# Reading a minibinder interface through its mutants

The target is nucleoside-triphosphatase AYL32_004070, from the TACK group: MKRIVFLTGPPRIGKTTVLVKAVEGLKSLGYKVGGMVSREVREGGVRVGFKIIDLSTGREGWLAHVRQPTGPKISKYRVNLSDLESVGVKSIRDAVLNADVIVIDEVGPMELFSRSFKEAVKTALESGKPLLGTIHYRARDPLINMIKRHGDAEVLEVTAMNRSRLHETIIEAVSASEPLRSRCRRMGSEKH

The starting design is an 83-residue minibinder: MVSEREVRRIVREELRRAGLSARTPRGRAILAFLARAGADFARTLRRAARRNGDGPTPAEFRADLREYLRRETRVARERFRPR

Computed backbone of the complex, before any changes:
Amino acid sequence: MKRIVFLTGPPRIGKTTVLVKAVEGLKSLGYKVGGMVSREVREGGVRVGFKIIDLSTGREGWLAHVRQPTGPKISKYRVNLSDLESVGVKSIRDAVLNADVIVIDEVGPMELFSRSFKEAVKTALESGKPLLGTIHYRARDPLINMIKRHGDAEVLEVTAMNRSRLHETIIEAVSASEPLRSRCRRMGSEKH
Amino acid sequence: MVSEREVRRIVREELRRAGLSARTPRGRAILAFLARAGADFARTLRRAARRNGDGPTPAEFRADLREYLRRETRVARERFRPR
């Protein structure tokens, strides 16, 4: 499995669930994980928007909301470019500097309105660090083409058959490519 | 949906609104930055609208593009700030 792994698949197949399980496993192993995840928000059973969460700090912002007053309109939502950049883009930039593993959930139509988001993703791709992310199933953009052509990257489809175990494969690949023991040696002490 | 020619026109309007001129090297750099931003906005929106079958009206598109470009002008001024 390559250093850079992006998950794709149809809505509700569990891409974010697989990613979050991998992140939890990596954290339990001692990896410093940074970057952004997004999740839908519902009110009375109706989806009203999507939040962005900075994995390093827990800081939250809005990716998009039905009541967002300004920003690019997709479907019934408007994209909150300010929060996307102050929480999402910042979380990616911080992870490039300070994390062992970079997470980007999701490269999709809403995030693709932000040029600084695209720049941060490109920086993360070239960082040399393990990168775990998701790509919207139907999104098209030159950035997505760049990810697919990247020699150190692969895009995996999440399916009903693999979604229960795929996070284990991801954790093993990151552990193999960026062993904690190698990093700890430079700090001068080891544990048994 | 709004044509590429109209997108370019709105980009030039924003340069003028911001008090910038394409006659200077800085103004040309900012114009190029904004032209790319406008093209990216239109492309992203067209792809999203094609998938959903529901896009903004032409009037909504123009208003949203102008607002987007005003935001991008602030970014461009920081990126190409005089010393």
């Amino acid at each position: 499995m390559k250093r850079i792994v992006f998950l794709t698949g149809p809505p509700r197949i569990g891409k974010t669930t697989v990613l979050v399980k991998a992140v939890e496993g990596l954290k339990s192993l001692g990896y410093k994980v940074g970057g952004m995840v997004s999740r839908e928000v519902r009110e009375g059973g109706v989806r009203v928007g999507f939040k962005i969460i900075d994995l390093s700090t827990g800081r939250e912002g809005w990716l998009a909301h039905v009541r967002q007053p300004t920003g690019p309109k997709i479907s019934k939502y408007r994209v909150n470019l300010s929060d996307l950049e102050s929480v999402g883009v910042k979380s990616i930039r911080d992870a490039v500097l300070n994390a062992d593993v970079i997470v980007i959930d999701e490269v999709g139509p809403m995030e693709l309105f932000s040029r600084s988001f695209k720049e941060a993703v490109k920086t993360a791709l070239e960082s040399g660090k393990p990168l775990l992310g998701t790509i919207h199933y139907r999104a098209r953009d030159p950035l997505i083409n760049m990810i697919k052509r990247h020699g150190d990257a692969e895009v995996l489809e999440v399916t009903a058959m693999n979604r229960s175990r795929l996070h284990e494969t991801i954790i093993e690949a990151v552990s193999a490519s960026e062993p904690l023991r190698s990093r700890c040696r430079r700090m001068g002490s080891e544990k048994h | 949906m709004v044509s590429e020619r109209e997108v370019r026109r709105i980009v030039r309007e924003e340069l003028r609104r911001a008090g910038l001129s394409a006659r200077t090297p800085r103004g040309r750099a900012i114009l190029a930055f904004l032209a790319r931003a406008g093209a990216d906005f239109a492309r992203t929106l067209r792809r999203a609208a094609r998938r959903n079958g529901d896009g903004p009206t032409p009037a909504e598109f123009r208003a949203d593009l102008r607002e987007y470009l005003r935001r991008e002008t602030r970014v461009a001024r920081e990126r190409f700030r005089p010393r």

The site on the target combines hydrophobic residues, including Pro72, Ile74, Leu81, Leu112 and Phe113, with many charged ones, including Lys73, Arg78, Arg115, Lys118, Arg138, Arg140 and Asp141. The binder faces it with its second and third helices.

All structures and mutation effects here come from computational prediction, not measurement. Each mutant is built on the current lead, initially the starting design, and compared with it.

## Serine in place of Arg51, arginine in place of Glu67

Problem: On helix 2, Arg51 hydrogen-bonds to target His136 and rests against Arg138. On helix 3, Glu67 hydrogen-bonds to target Thr70 and the Gly71 backbone. What happens when they become serine and arginine?

Solution: The mutant ranks better and becomes the current lead. Ser51 only grazes target Arg138, and Arg67 lies against target Thr70 without the hydrogen bonds. These contacts do not explain the gain, and neither mutation can be credited alone.

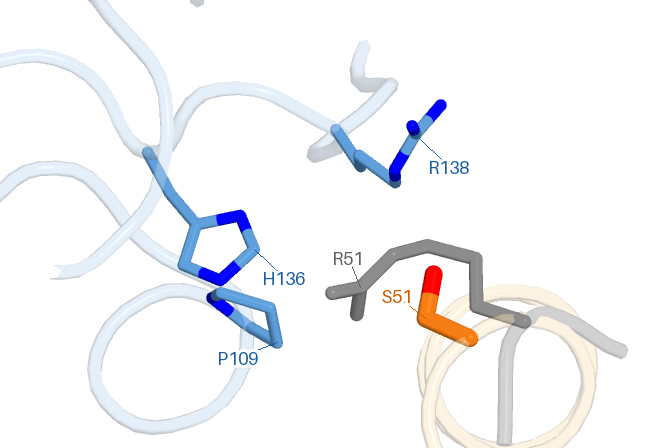
Serine (orange) in place of Arg51 (gray), with target Pro109, His136 and Arg138 (blue). Here and below, any dashes link polar atoms that lie close in one sampled model; some don't hold up in repeat predictions, and the text doesn't count them.

## Asparagine in place of Phe33, glycine in place of Thr44, glutamine in place of Glu72

Problem: Phe33 leans on target Arg115, Glu72 forms a salt bridge with it, and Thr44 sits against target Leu112 and Phe113. How do asparagine at 33, glycine at 44 and glutamine at 72 fare?

Solution: The predicted loss is large, and the binder cannot be placed reliably. Lost packing, a lost charge and a flexible glycine within helix 2 may all contribute.

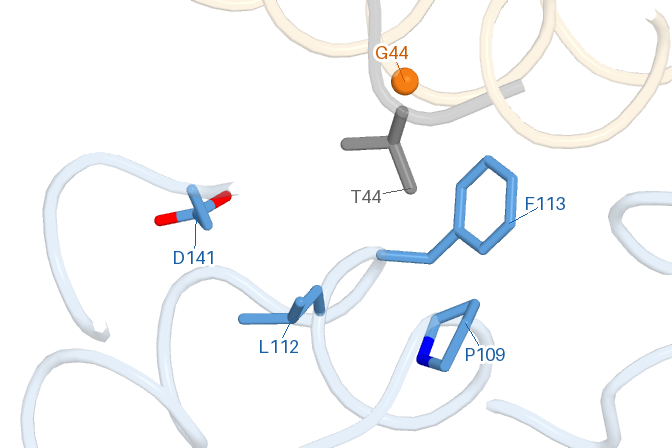
Glycine in place of Thr44, overlaid on the earlier pose, with target Leu112 and Phe113.

## Glutamate in place of Asn52

Problem: Asn52, late in helix 2, just brushes target Ile74 and Ser75. Does glutamate make a difference?

Solution: It ranks worse, and the current lead stays. Glu52 keeps only a faint contact with target Ser75. In this setting, the new charge may lack a partner to offset any water it sheds.

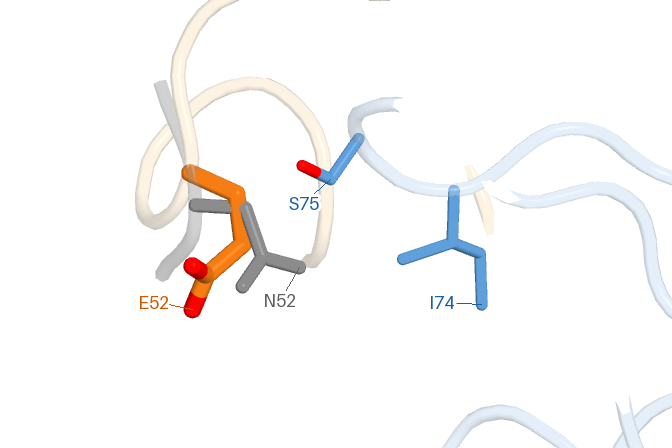
Glutamate in place of Asn52, with target Ile74 and Ser75.

## Asparagine in place of Arg47

Problem: Arg47, on helix 2, lies against target Arg140. What does a shorter, neutral asparagine do here?

Solution: It brings a large predicted gain and is carried forward. Asn47 still touches target Arg140 and hydrogen-bonds to its backbone. Binder Arg43 now forms a salt bridge with target Asp141 and meets Pro142, though it also nears the positive Lys118. Removing a positive charge beside an arginine probably lets the helix settle against this loop.

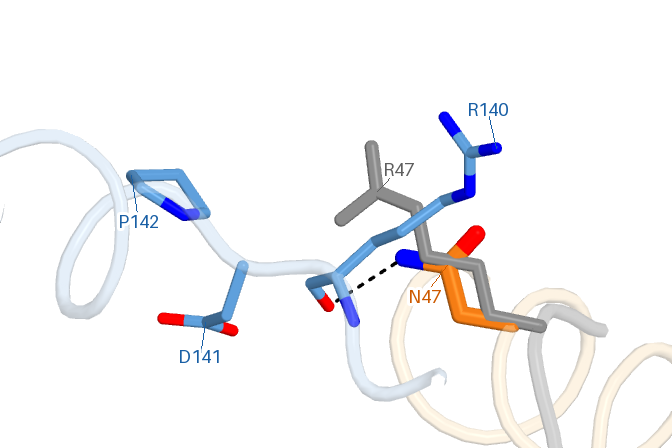
Asparagine in place of Arg47, with target Arg140, Asp141 and Pro142.

## Valine in place of Phe41 and Thr44, glutamate in place of Tyr68

Problem: Phe41 contacts target Pro72 and Phe113, and Thr44 contacts target Leu112 and Phe113. Tyr68 rests on target Leu81 and hydrogen-bonds to the Phe113 backbone. What follows from two valines and a glutamate?

Solution: The mutant ranks far worse, with no dependable binding arrangement. Removing two aromatic rings plausibly uncovers the hydrophobic patch, although the three effects cannot be separated.

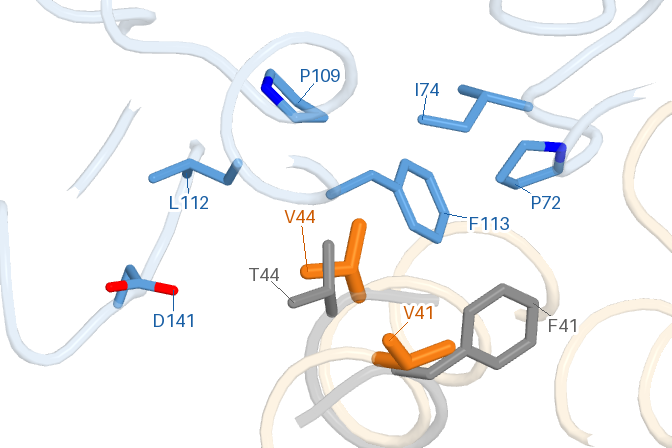
Valine in place of Phe41 and Thr44, with target Pro72, Leu112 and Phe113.

## Phenylalanine in place of Arg43, isoleucine in place of Ala48

Problem: On helix 2, Arg43 pairs with target Asp141 beside Pro142 and Lys118, while Ala48 touches target Ile74. How does the site respond to phenylalanine and isoleucine?

Solution: The result is a large predicted loss, and the binder's position becomes uncertain. The missing salt bridge could be responsible, as could crowding where alanine fits.

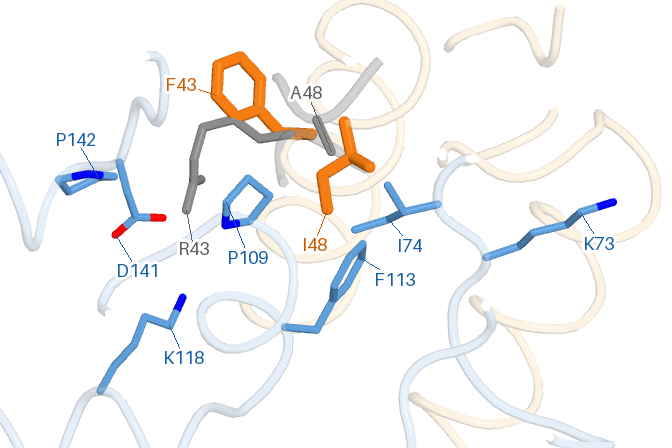
Phenylalanine in place of Arg43 and isoleucine in place of Ala48, overlaid on the earlier pose, with target Ile74, Asp141 and Pro142.

## Proline in place of Asp54, aspartate in place of Glu72

Problem: Asp54, in the loop between the two helices, shares a backbone hydrogen bond with target Ser75. Glu72 pairs with target Arg115. What do proline and aspartate change?

Solution: Together they rank far worse. The binder shifts, neither new residue holds a lasting target contact, and binder Phe33 and Pro56 lose their packing. Proline may distort the loop, or aspartate may be too short for the salt bridge.

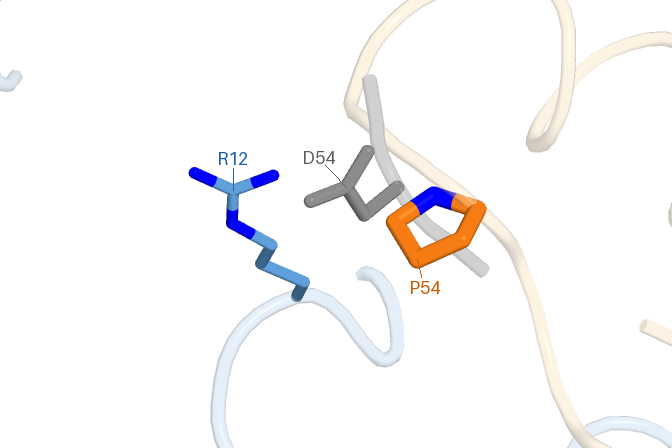
Proline in place of Asp54, with the old binder overlaid on the new pose and target Arg12 shown.

## Tryptophan in place of Asp64, glutamate in place of Val75

Problem: Along helix 3, Asp64 forms a salt bridge with target Arg78, and Val75 touches target Arg115. Where do tryptophan and glutamate leave the design?

Solution: It ranks far worse, and no trustworthy complex emerges. Trading a charge pair for a bulky ring is a plausible cause, but the glutamate may share the blame.

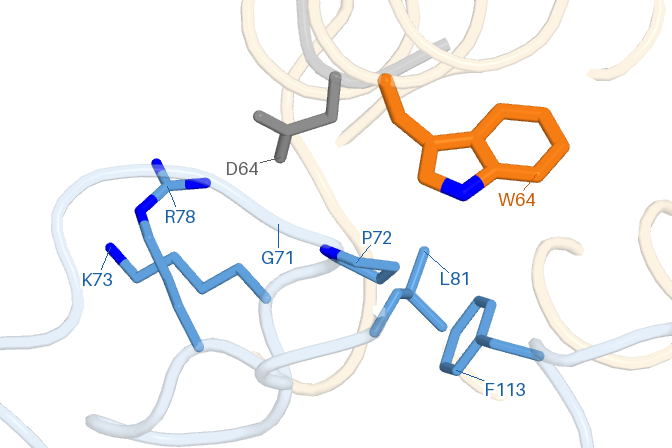
Tryptophan in place of Asp64, overlaid on the earlier pose, with target Pro72, Lys73 and Arg78.

## Aspartate in place of Ser51, arginine in place of Asp54, glutamate in place of Asp64

Problem: Ser51 grazes target Arg138, Asp54 makes its backbone bond to target Ser75, and Asp64 pairs with target Arg78. What if they become aspartate, arginine and glutamate?

Solution: A large predicted loss follows. Glu64 keeps the salt bridge and Asp51 skims target Arg138 and Arg140, but Arg54 disengages. Binder Asp40 gains a bridge to target Lys118, while binder Arg43 and Glu60 lose theirs to target Asp141 and Lys73. The altered loop and charges may unsettle the wider interface.

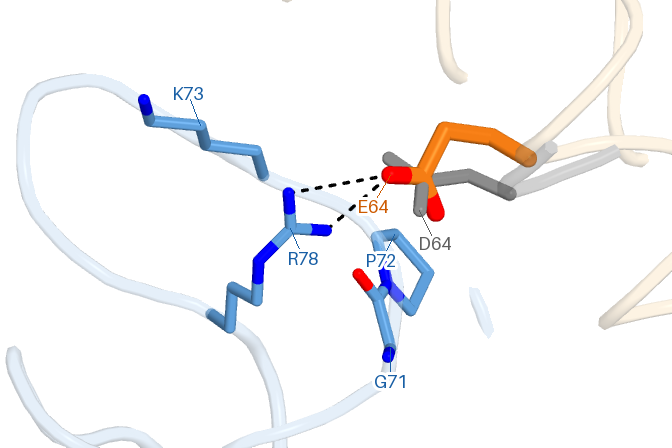
Glutamate in place of Asp64, with target Lys73 and Arg78.

## Glutamate in place of Pro56

Problem: Pro56, in the binder's loop, rests against target Lys73. How does glutamate do beside this lysine?

Solution: It ranks far worse. Glu56 touches the lysine and hydrogen-bonds to its backbone, but forms no salt bridge. Binder Glu60 loses its bridge to target Arg78, and binder Val75 leaves target Arg115. Proline's rigidity may matter more than the added bond.

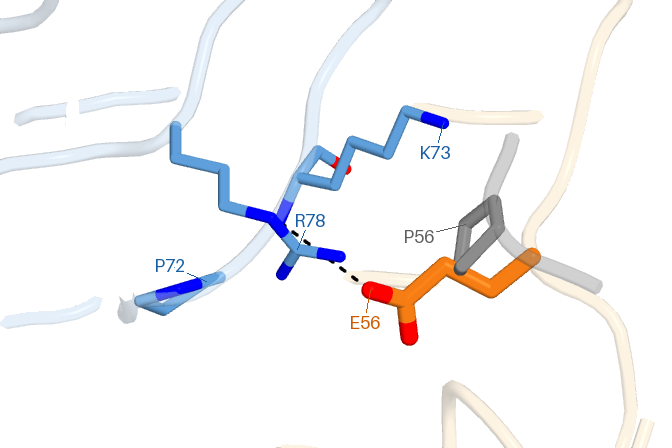
Glutamate in place of Pro56, with target Pro72, Lys73 and Arg78.

## Lysine in place of Thr44

Problem: Thr44 faces target Leu112 and Phe113 from helix 2. What does lysine do in that spot?

Solution: This single mutation causes a large predicted loss and leaves the binding geometry unresolved. A long, charged side chain probably fits poorly against these hydrophobic residues. The glycine and valine mutants are consistent with a preference for threonine, though both carry other mutations.

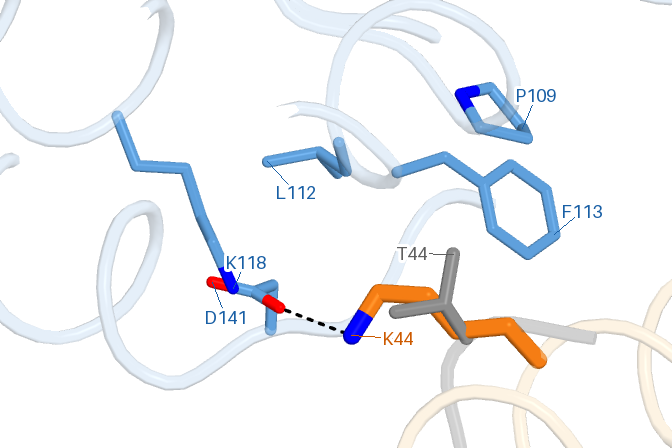
Lysine in place of Thr44, with target Pro109, Leu112 and Phe113.

## Valine in place of Arg43, tyrosine in place of Asn47, tryptophan in place of Asp64

Problem: Arg43 pairs with target Asp141, Asn47 bonds to the backbone of target Arg140, and Asp64 pairs with target Arg78. How do valine, tyrosine and tryptophan compare?

Solution: They rank far worse, without a reliable placement. Three polar contacts lose their side chains at once, and greasier replacements probably cannot compensate along these charged loops.

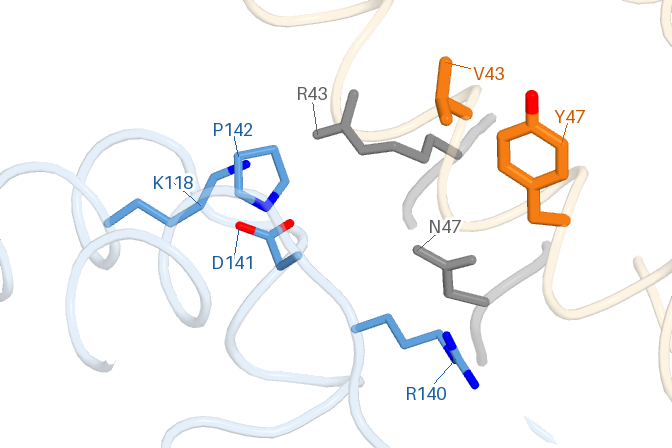
Tyrosine in place of Asn47 and valine in place of Arg43, overlaid on the earlier pose, with target Arg140, Asp141 and Pro142.

## Tyrosine in place of Asp40

Problem: Asp40, on helix 2, makes only glancing contact with target Lys118 in the current lead. What comes of a tyrosine here?

Solution: The predicted loss is large. Tyr40 reaches target Leu112 and Phe113 and hydrogen-bonds to the Pro109 backbone. However, binder Arg43 loses target Asp141 and Pro142, and binder Glu60 loses its bridge to target Arg78. The ring seems to make its contacts at the expense of the surrounding fit.

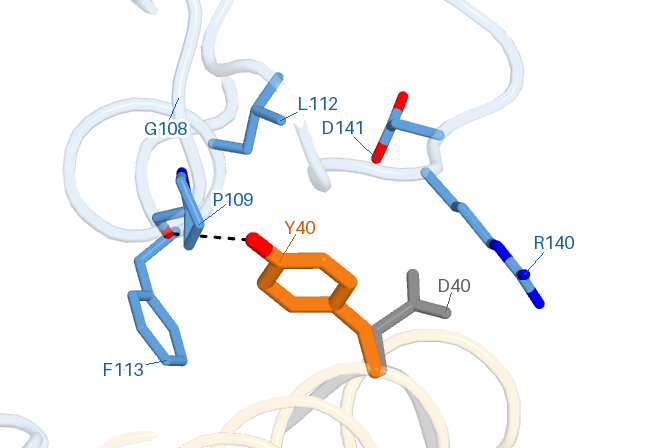
Tyrosine in place of Asp40, with the old binder overlaid on the new pose beside target Pro109, Leu112 and Phe113.

## Leucine in place of Ser51

Problem: Ser51 scarcely reaches target Arg138. Does leucine change the ranking?

Solution: The mutant ranks about the same, so serine stays. Leu51 does lie against the arginine, but extra packing at this position appears to be worth little.

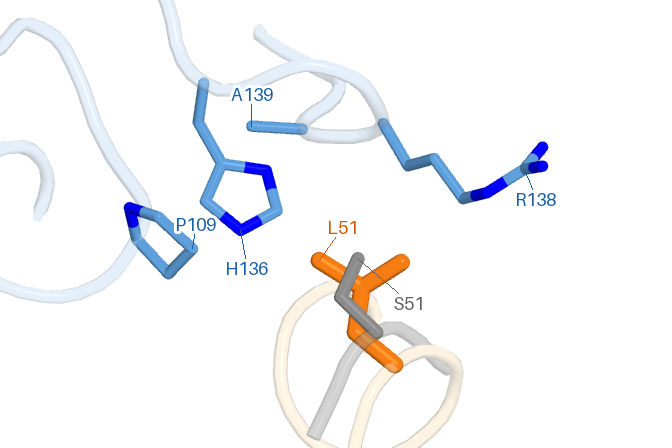
Leucine in place of Ser51, with target His136, Arg138 and Ala139.

## Arginine in place of Ser51, alanine in place of Val75

Problem: Ser51 brushes target Arg138, and Val75 leans on target Arg115. What if arginine returns at 51 while alanine takes position 75?

Solution: The ranking is essentially unchanged, and neither mutation is kept. Arg51 finds no stable partner, and Ala75 only grazes target Arg115. Unless their effects cancel, neither position contributes much here.

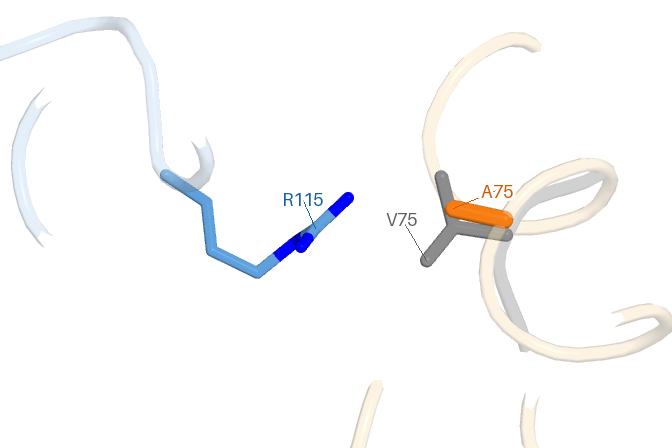
Alanine in place of Val75, with target Arg115.

## Threonine in place of Leu45, glutamate in place of Asn52, arginine in place of Ala63

Problem: Leu45 touches target Phe113, Asn52 skims target Ile74 and Ser75, and Ala63, on helix 3, has no consistent target contact. What do threonine, glutamate and arginine do together?

Solution: They give a predicted gain, and all three are carried forward. Thr45 eases off target Phe113, Glu52 meets target Ile74 and hydrogen-bonds to His136, and Arg63 sits near the like-charged target Arg78. Binder Ala37 and Asp40 now engage target Arg115, while binder Phe33 and Pro56 lose their packing and Glu60 loses a salt bridge.

Glu52 alone ranks worse in an earlier background, so its value seems to depend on context, perhaps on reaching the histidine. No single mutation can claim the gain.

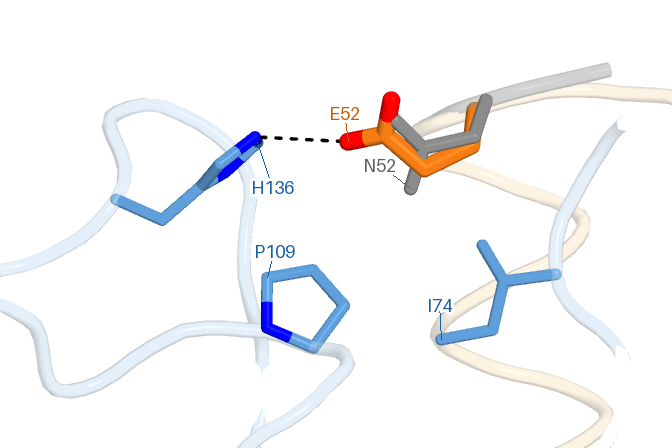
Glutamate in place of Asn52, with target Ile74, Pro109 and His136.

## Arginine in place of Phe41

Problem: Phe41, on helix 2, spans target Pro72 and Phe113. How does arginine perform there?

Solution: It ranks far worse. Arg41 touches target Phe113 and hydrogen-bonds to its backbone, but gives up Pro72. Contacts rearrange along the helix, with binder Ala37 and Asp40 losing their hold on target Arg115. This hydrophobic surface probably suits a ring better than a charge.

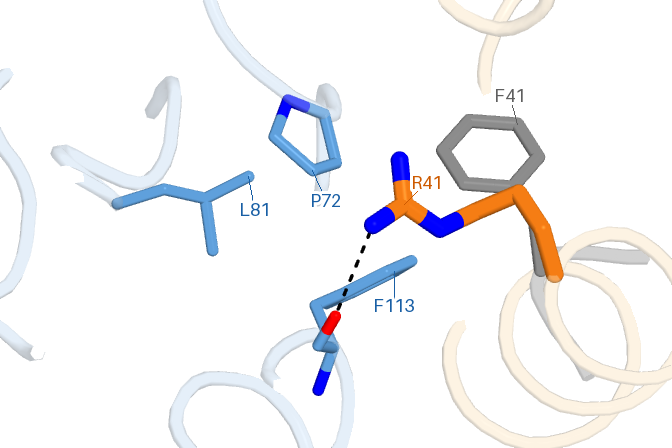
Arginine in place of Phe41, with target Pro72, Leu81 and Phe113.

## Glutamate in place of Ala37 and Ser51

Problem: On helix 2, Ala37 and Ser51 now rest against target Arg115 and Arg138, respectively. What does a glutamate opposite each arginine do?

Solution: The mutant ranks about level, and the current lead stands. Both glutamates touch their arginines without forming salt bridges, and binder Asp40 switches from target Arg115 to Lys118. Merely placing opposite charges nearby appears insufficient.

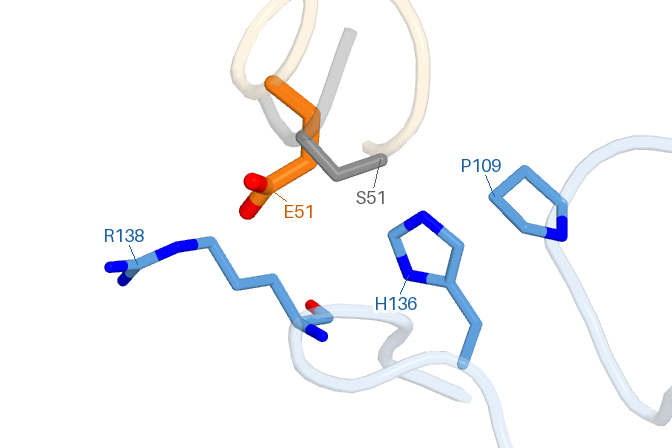
Glutamate in place of Ser51, with target Pro109, His136 and Arg138.

## What this target wants from a binder

The best design overall carries Thr45, Asn47, Ser51, Glu52, Arg63 and Arg67. It ranks far better than the start, and its interface is predicted with confidence.

Its sequence is: MVSEREVRRIVREELRRAGLSARTPRGRAILAFLARAGADFARTTRNAARSEGDGPTPAEFRRDLRRYLRRETRVARERFRPR

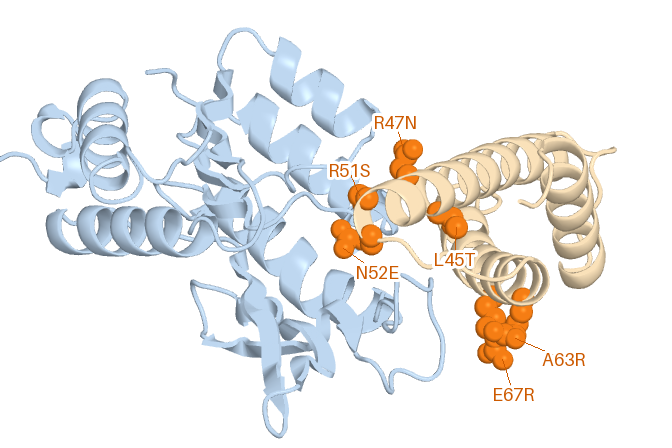
The final complex, with the target pale blue, the binder pale orange and side chains that differ from the start as orange spheres.

The predictions favor an uncharged center around target Phe113, with an aromatic ring at binder position 41 and a compact threonine at 44. Binder Tyr68 and Ala48 extend this patch, though both are tested only alongside other mutations. The clearest improvement is a neutral hydrogen-bonding side chain at 47, facing target Arg140. Proline is favored at 56 in the connecting loop.

Around the center, the favored design pairs its charges. Binder Asp40 and Glu72 meet target Arg115, while binder Arg43, Glu60, Asp64 and Arg71 meet target Asp141, Lys73, Arg78 and Glu85, respectively. Binder position 51 accepts several side chains, and glutamate at 52 depends on its surroundings.

The predictions argue against long, positive side chains at binder positions 41, 44 and 47, a bulky ring at 40 and glutamate at 56. They also caution against judging a mutation by its new hydrogen bond: Tyr40, Arg41 and Glu56 each make one to the target, yet each ranks far worse.